Client: The target is a DUF6894 domain-containing protein from Microvirga, possibly just one domain of it: MPRFYIDLRSHFGTTEDPEGVELPDIATAKAEALKIAASLSGNWAHLPPQYSADIRIEIMSEDLRPLLMIPYFEIASSSLESNLLDQQM

The starting nanobody is: QVQLVESGGGLVRPGGSLRLSCAASGSIIRYYDMGWYRQAPGKQRELVARISNRGSTDYADSVKGRFTISRDNAKNAVYLQMNSLKPEDTAVYYCNAESDGLFGNEYWGQGTQVTVSS

Where does it sit?

Consultant: Numbering runs sequentially along each chain, not by an antibody scheme. The nanobody's CDR1 and CDR2 face an acidic target loop, where R30 pairs with the target's D17 and R54 with its E16. CDR1 also reaches the helix residue I36, while CDR3 lies against the strand residues L8 and T15 and nearby L40, N43 and W44. Every structure and binding effect here is computed, not measured.

Client: Take a mutant with the replacements N105W and Y107F in CDR3. N105 has no steady contact, and Y107 hydrogen-bonds to the target's N43.

Consultant: No change in binding is predicted. W105 packs against the target's N43 and W44, and F107 touches N43 without the bond. Other contacts slip, perhaps cancelling the added surface.

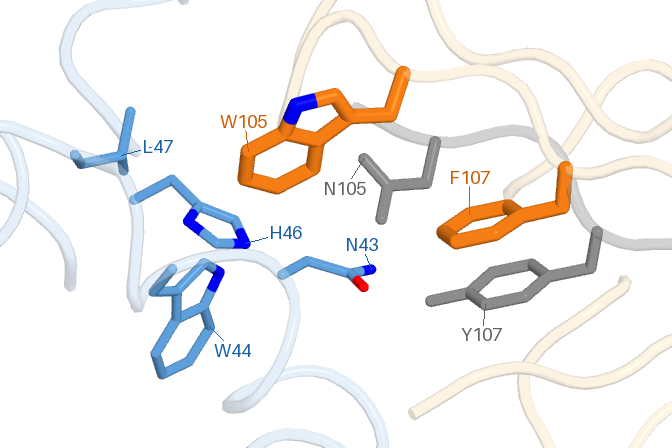
N105W and Y107F near target N43, W44, H46 and L47, with old side chains gray, new ones orange and the target blue. Dashes in these pictures mark polar contacts in a single prediction; the text goes by what most predictions agree on, which may be fewer bonds.

Client: What about S27G with Y107T? In CDR1, S27 grazes the target's E32 and I36; Y107 has its bond to N43.

Consultant: That underperforms in silico. No reliable pose emerges, so contacts cannot explain the loss.

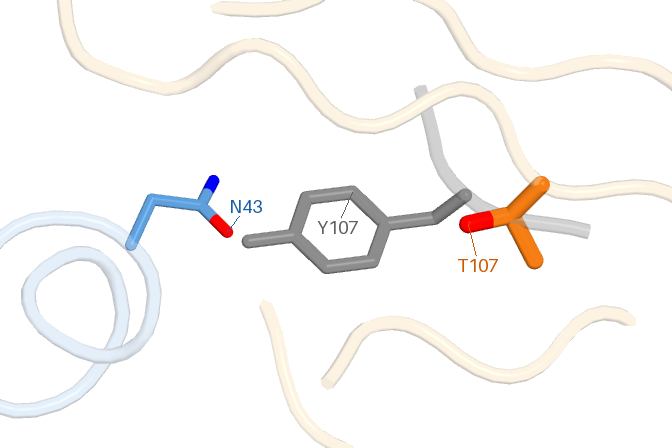
Y107T beside target N43.

Client: And R54L with F103L? R54 meets the target's E16 and P18, while F103 in CDR3 rests on L8, T15 and L40.

Consultant: Predicted binding holds level. L54 gives up the salt bridge, which therefore seems dispensable here. L103 covers the same three residues, suggesting that an aliphatic side chain can stand in for the ring.

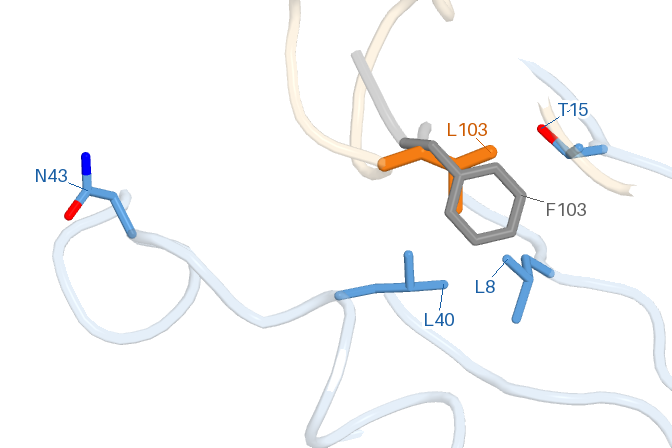
F103L among target L8, T15, L40 and N43.

Client: Suppose F103L comes with S99M, a CDR3 position without steady contact.

Consultant: This is a predicted gain and becomes the running best. M99 takes over the target's L8, T15 and L40, while L103 moves to L8, R9, S10, W44 and I55. The loop probably buries more hydrophobic surface this way.

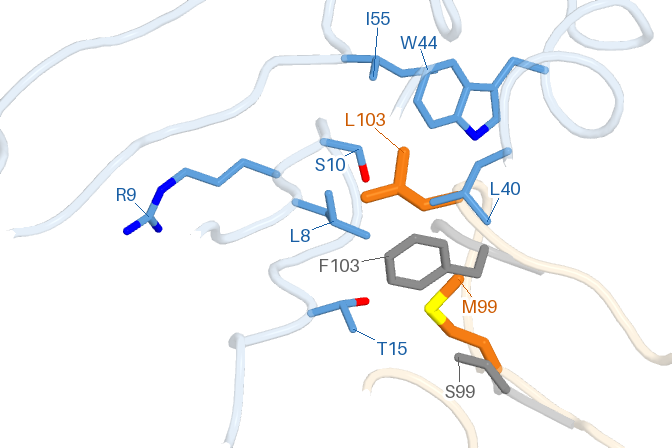
F103L and S99M with target L8, S10, T15, L40, W44 and I55.

Client: On that background, G101K and L103P? G101 has no lasting partner, and L103 has the contacts you just described.

Consultant: The pair is predicted to improve binding, so both join the running best. K101 makes a backbone hydrogen bond to the target's S10 and packs on G13, while P103 meets F12. Losing a glycine and adding a proline may stiffen CDR3 in a useful shape.

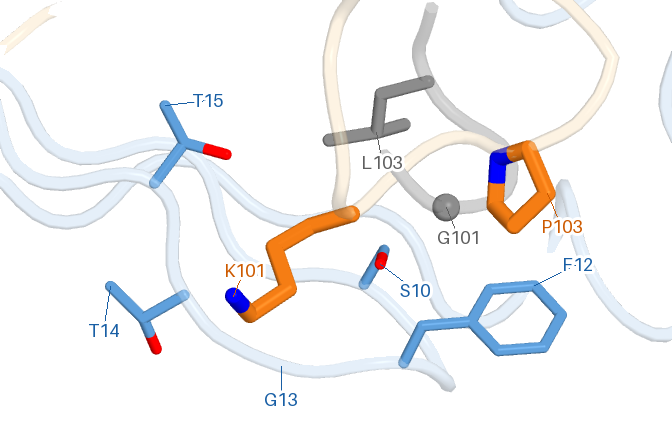
L103P and G101K near target S10, F12 and G13, with the old binder laid onto the new pose.

Client: How about I28A, Y31R and L102V? I28 touches the target's I36, and L102 its W44 and I55. Y31 bonds to the I6 backbone and lies against L8, T15, D17 and I36.

Consultant: A large predicted loss, with no dependable pose. Shrinking two hydrophobic side chains and putting a charge in a largely nonpolar spot could each contribute.

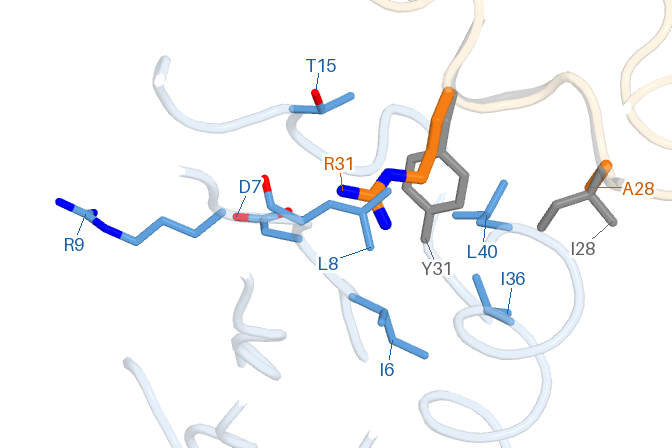
Y31R and I28A near target I6, L8, T15 and I36, with the mutant laid onto the earlier pose.

Client: Consider G26I, R30D and Y32R in CDR1. G26 skims the target's S39, R30 pairs with D17 and touches P18 and E19, and Y32 meets L40 and N43.

Consultant: Binding is predicted to be severely impaired, and the pose is again uncertain. An aspartate facing the target's acidic loop would plausibly be repelled, though the other replacements may share the blame.

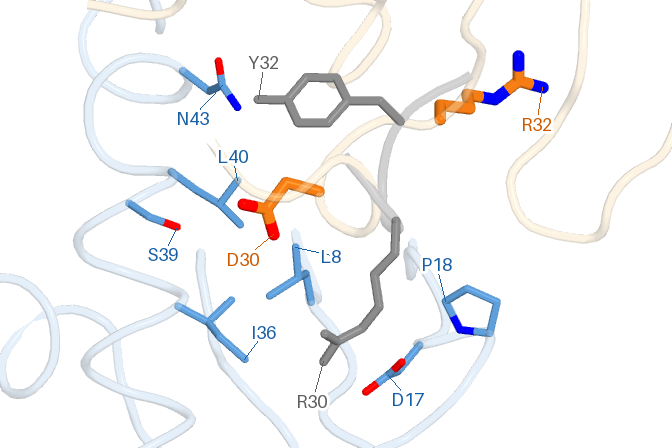
R30D and Y32R near target D17, P18, L40 and N43, with the mutant laid onto the earlier pose.

Client: What of M99S and P103I? M99 now touches the target's L8, and P103 its F12.

Consultant: The mutant underperforms in silico. S99 finds no partner, I103 turns to the target's W44, and K101 lets go of S10 and G13. Both packing and loop shape may suffer.

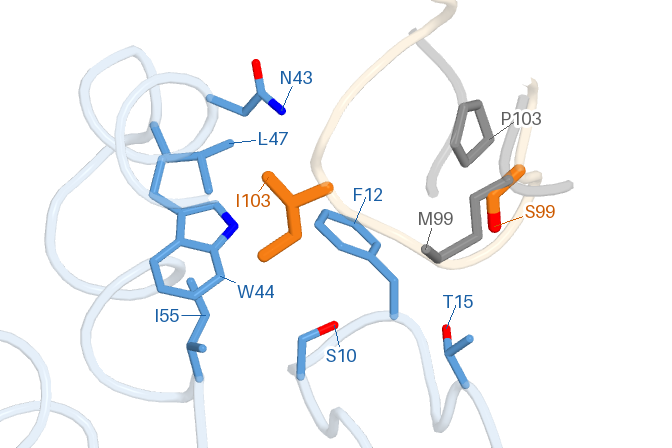
P103I and M99S near target S10, F12 and W44, with the old binder laid onto the new pose.

Client: And N53Y with P103T? N53 in CDR2 only brushes the target's T15, E16 and P18; P103 sits against F12.

Consultant: A predicted loss. Y53 packs on the target's T15 and P18, but T103 hardly engages anything, and K101 leaves G13. Both mutants that remove this proline disturb its neighbor, consistent with a role in shaping the loop.

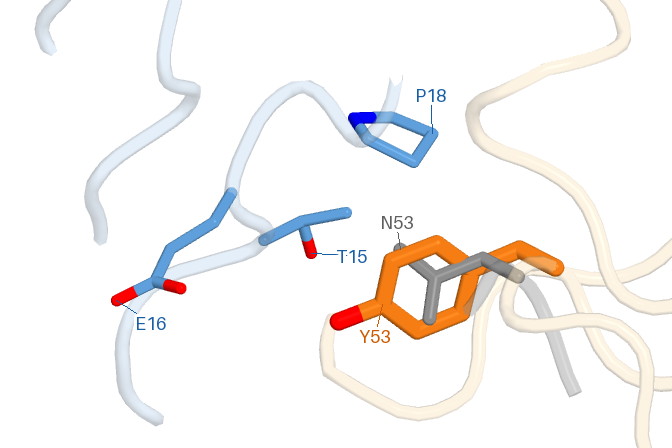
N53Y beside target T15, E16 and P18.

Client: Then K101V and L102I? K101 holds the target's S10 and G13, and L102 its W44 and I55.

Consultant: They perform about as well as the running best in silico. V101 keeps the backbone bond to the target's S10 and packs along the strands, while I102 shifts to N43, W44 and L47. The lysine's charge appears unnecessary.

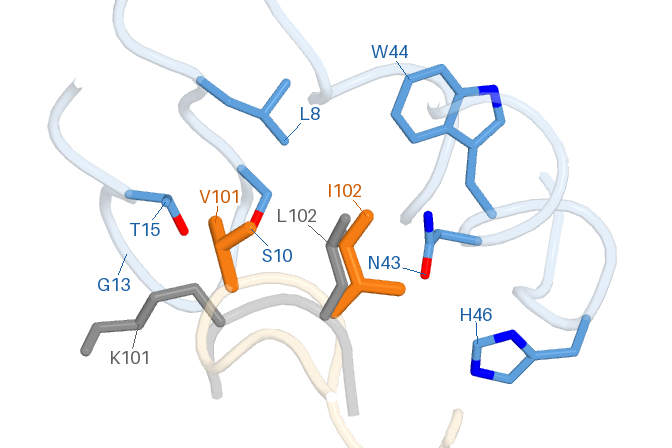
K101V and L102I with target L8, S10, G13, T15, N43 and W44.

Client: Try S27G, R30Q and N105D. S27 lightly touches the target's S39 and L40, R30 pairs with D17, and N105 leans on N43.

Consultant: These are predicted to impair binding greatly. G27 barely reaches the target, D105 bonds to N43, and Q30 keeps only a neutral hydrogen bond to D17. Removing a positive charge and adding a negative one probably suits this acidic target poorly.

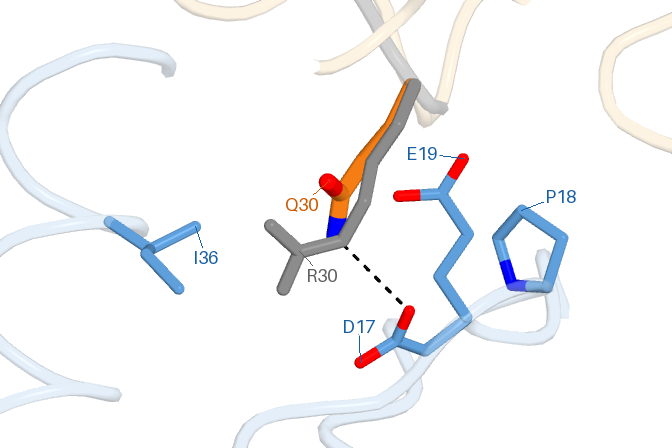
R30Q near target D17, P18, E19 and I36.

Client: What about D100V, K101A and G104L in CDR3? D100 has no steady contact, K101 holds the target's S10 and G13, and G104 grazes H46.

Consultant: This mutant outperforms in silico and is the new running best. V100 packs on the target's G13 and A101 on L8. Both make backbone bonds to T15, and A101 keeps the one to S10. L104 packs on Y51 and bonds to it through the backbone. Modest nonpolar residues may let the loop lie closer along the strands, though no single replacement can take the credit.

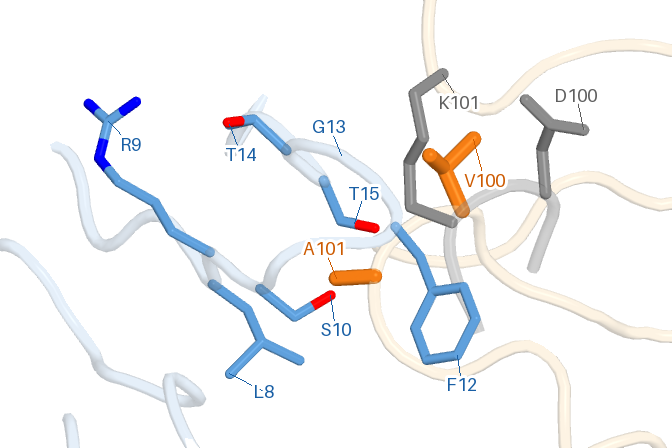
K101A and D100V along target L8, S10, G13 and T15.

Client: From there, N53W and V100H? N53 now bonds to the backbone of the target's E16, and V100 meets G13 and T15.

Consultant: The predicted loss is large. W53 retains that bond and adds packing on the target's T15 and P18, but H100 loses its backbone bond, and S27 comes away from S39. The bulkier rings may prevent close seating.

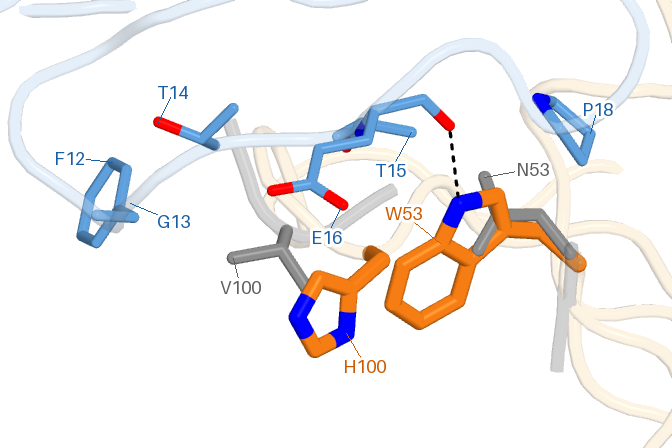
N53W and V100H near target G13, T14, T15, E16 and P18.

Client: And M99N with L104G? M99 lies on the target's T15 and L40, and L104 on Y51.

Consultant: Binding is predicted to be impaired. N99 bonds to the target's T15 but leaves L40, and G104 loses Y51. V100 and A101 also drop their backbone bonds to T15, so the flanking hydrophobic residues may hold that stretch in place.

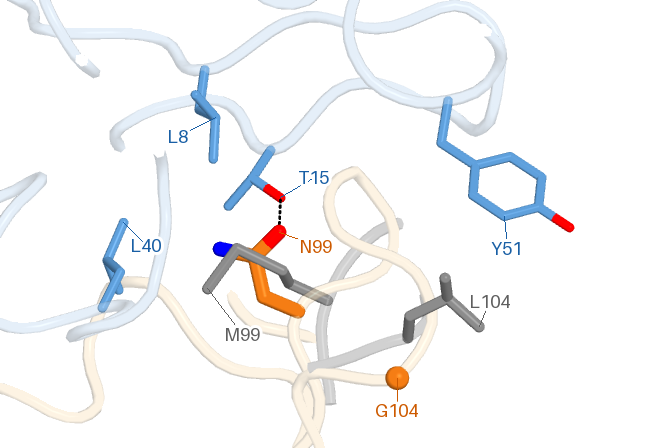
M99N and L104G with target L8, T15, L40 and Y51.

Client: How do S27V, N105G and Y107L fare? All three old residues make hydrogen bonds: S27 to the target's S39, N105 to S41 and Y51, and Y107 to the L40 backbone.

Consultant: They underperform badly in silico. None of the new side chains can hydrogen-bond, and each only skims the target. Stripping these polar contacts together likely loosens the grip around the end of the target's helix.

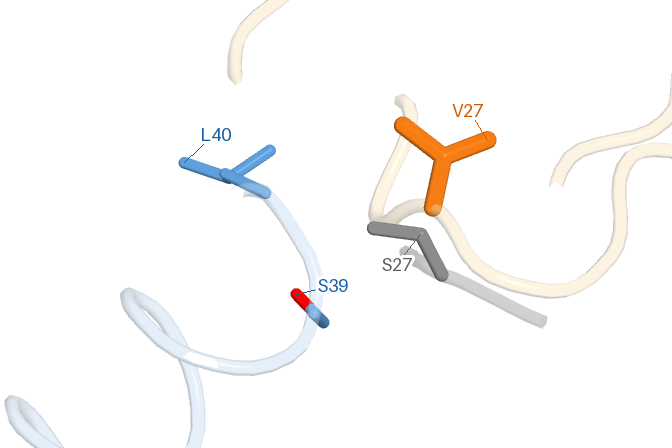
S27V beside target S39 and L40.

Client: Take Y32E and V100I. Y32 rests on the target's L40, and V100 on G13, with its backbone bond to T15.

Consultant: That gives a steep predicted loss. E32 of the nanobody makes no lasting contact, I100 keeps the bond but leaves the target's G13, and S27 loses S39. A carboxylate is probably a poor neighbor for leucine, although the larger isoleucine may also matter.

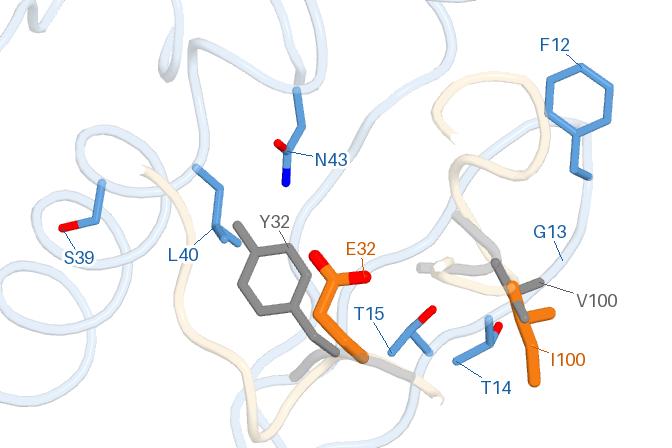
V100I and Y32E near target G13, T15, S39 and L40.

Client: What about S27N, N53F and M99E? The old residues touch the target's S39, its E16 backbone, and its T15 and L40, respectively.

Consultant: They are predicted to impair binding sharply, and the pose shifts. N27 bonds to the target's E32 instead, F53 touches P18, and E99 has no partner. Losing two polar attachments while placing a charge at a hydrophobic patch could explain the movement.

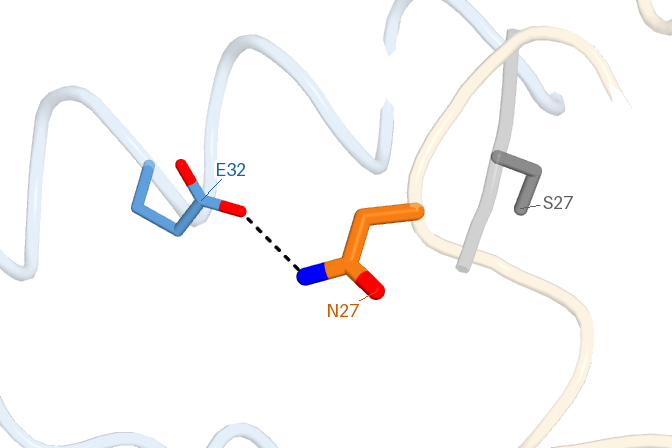
S27N with target E32, the old binder laid onto the new pose.

Client: And V100P, A101V and L104G? V100 and A101 run along the target's strands, both bonded to T15, while L104 holds Y51.

Consultant: This falls far below the running best in silico. V101 keeps the bond to the target's S10, but both T15 bonds go, as does position 104's hold on Y51. Proline has no backbone NH to donate, which may disrupt the pairing. Valine at 101 is tolerated in an earlier mutant, making it a less likely cause.

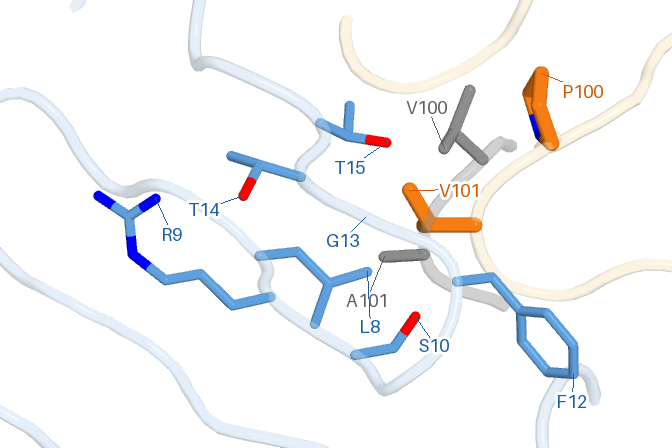
A101V and V100P along target S10, F12, G13, T14 and T15.

Client: What about M99L and Y107L? M99 covers the target's T15 and L40, and Y107 bonds to the L40 backbone.

Consultant: Predicted binding is essentially unchanged, so the running best stays. L99 still packs on the target's L40, while L107 loses contact. Another hydrophobic residue apparently serves at 99, and the tyrosine's bond seems expendable.

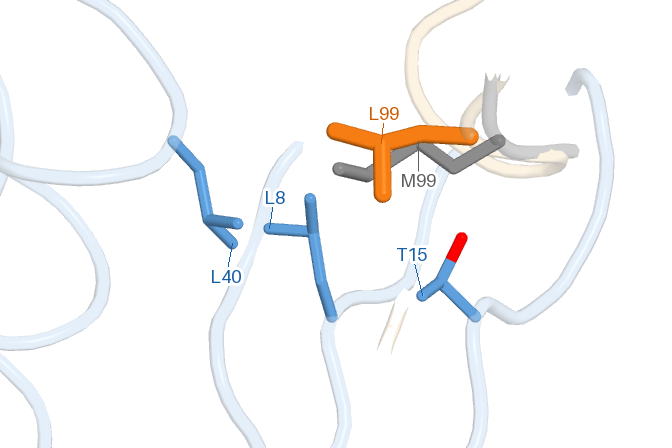
M99L among target L8, T15 and L40.

Client: Which design is best overall?

Consultant: The one carrying S99M, D100V, G101A, F103P and G104L, all in CDR3. It far outperforms the start in silico, with a confidently predicted interface: QVQLVESGGGLVRPGGSLRLSCAASGSIIRYYDMGWYRQAPGKQRELVARISNRGSTDYADSVKGRFTISRDNAKNAVYLQMNSLKPEDTAVYYCNAEMVALPLNEYWGQGTQVTVSS

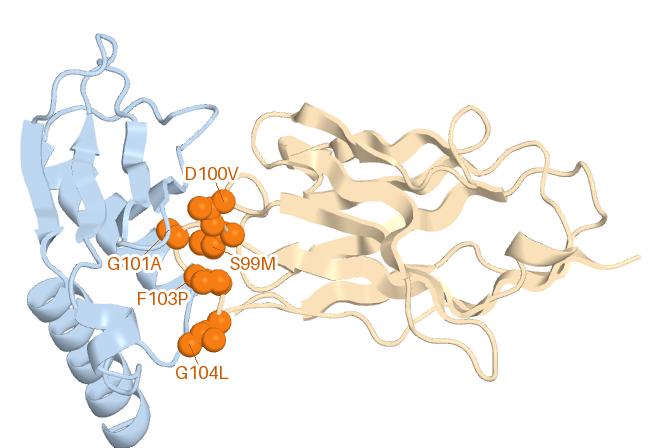
The final complex, with the target pale blue, the binder pale orange and side chains that differ from the start as orange spheres.

Client: So what does this target want from a binder?

Consultant: The predictions favor a largely nonpolar CDR3: methionine or leucine at 99 against the target's L40, and compact residues at 100 and 101 whose backbones bond to T15 and S10. Beyond them, L102 packs on the target's L8, W44, Y51 and I55, P103 on F12 and Y51, and L104 on Y51.

In CDR1 they favor keeping I28, Y31 and Y32 over the target's I36 and L40, and a positive R30 facing D17. Small polar residues at 27, 53 and 105 supply hydrogen bonds, while the side chains at 54 and 107 look more negotiable.

They disfavor acids at 30, 32 and 99, rings at 53 and 100, and a return to glycine at 104. Those replacements all come in combination with others, so each warning is an inference.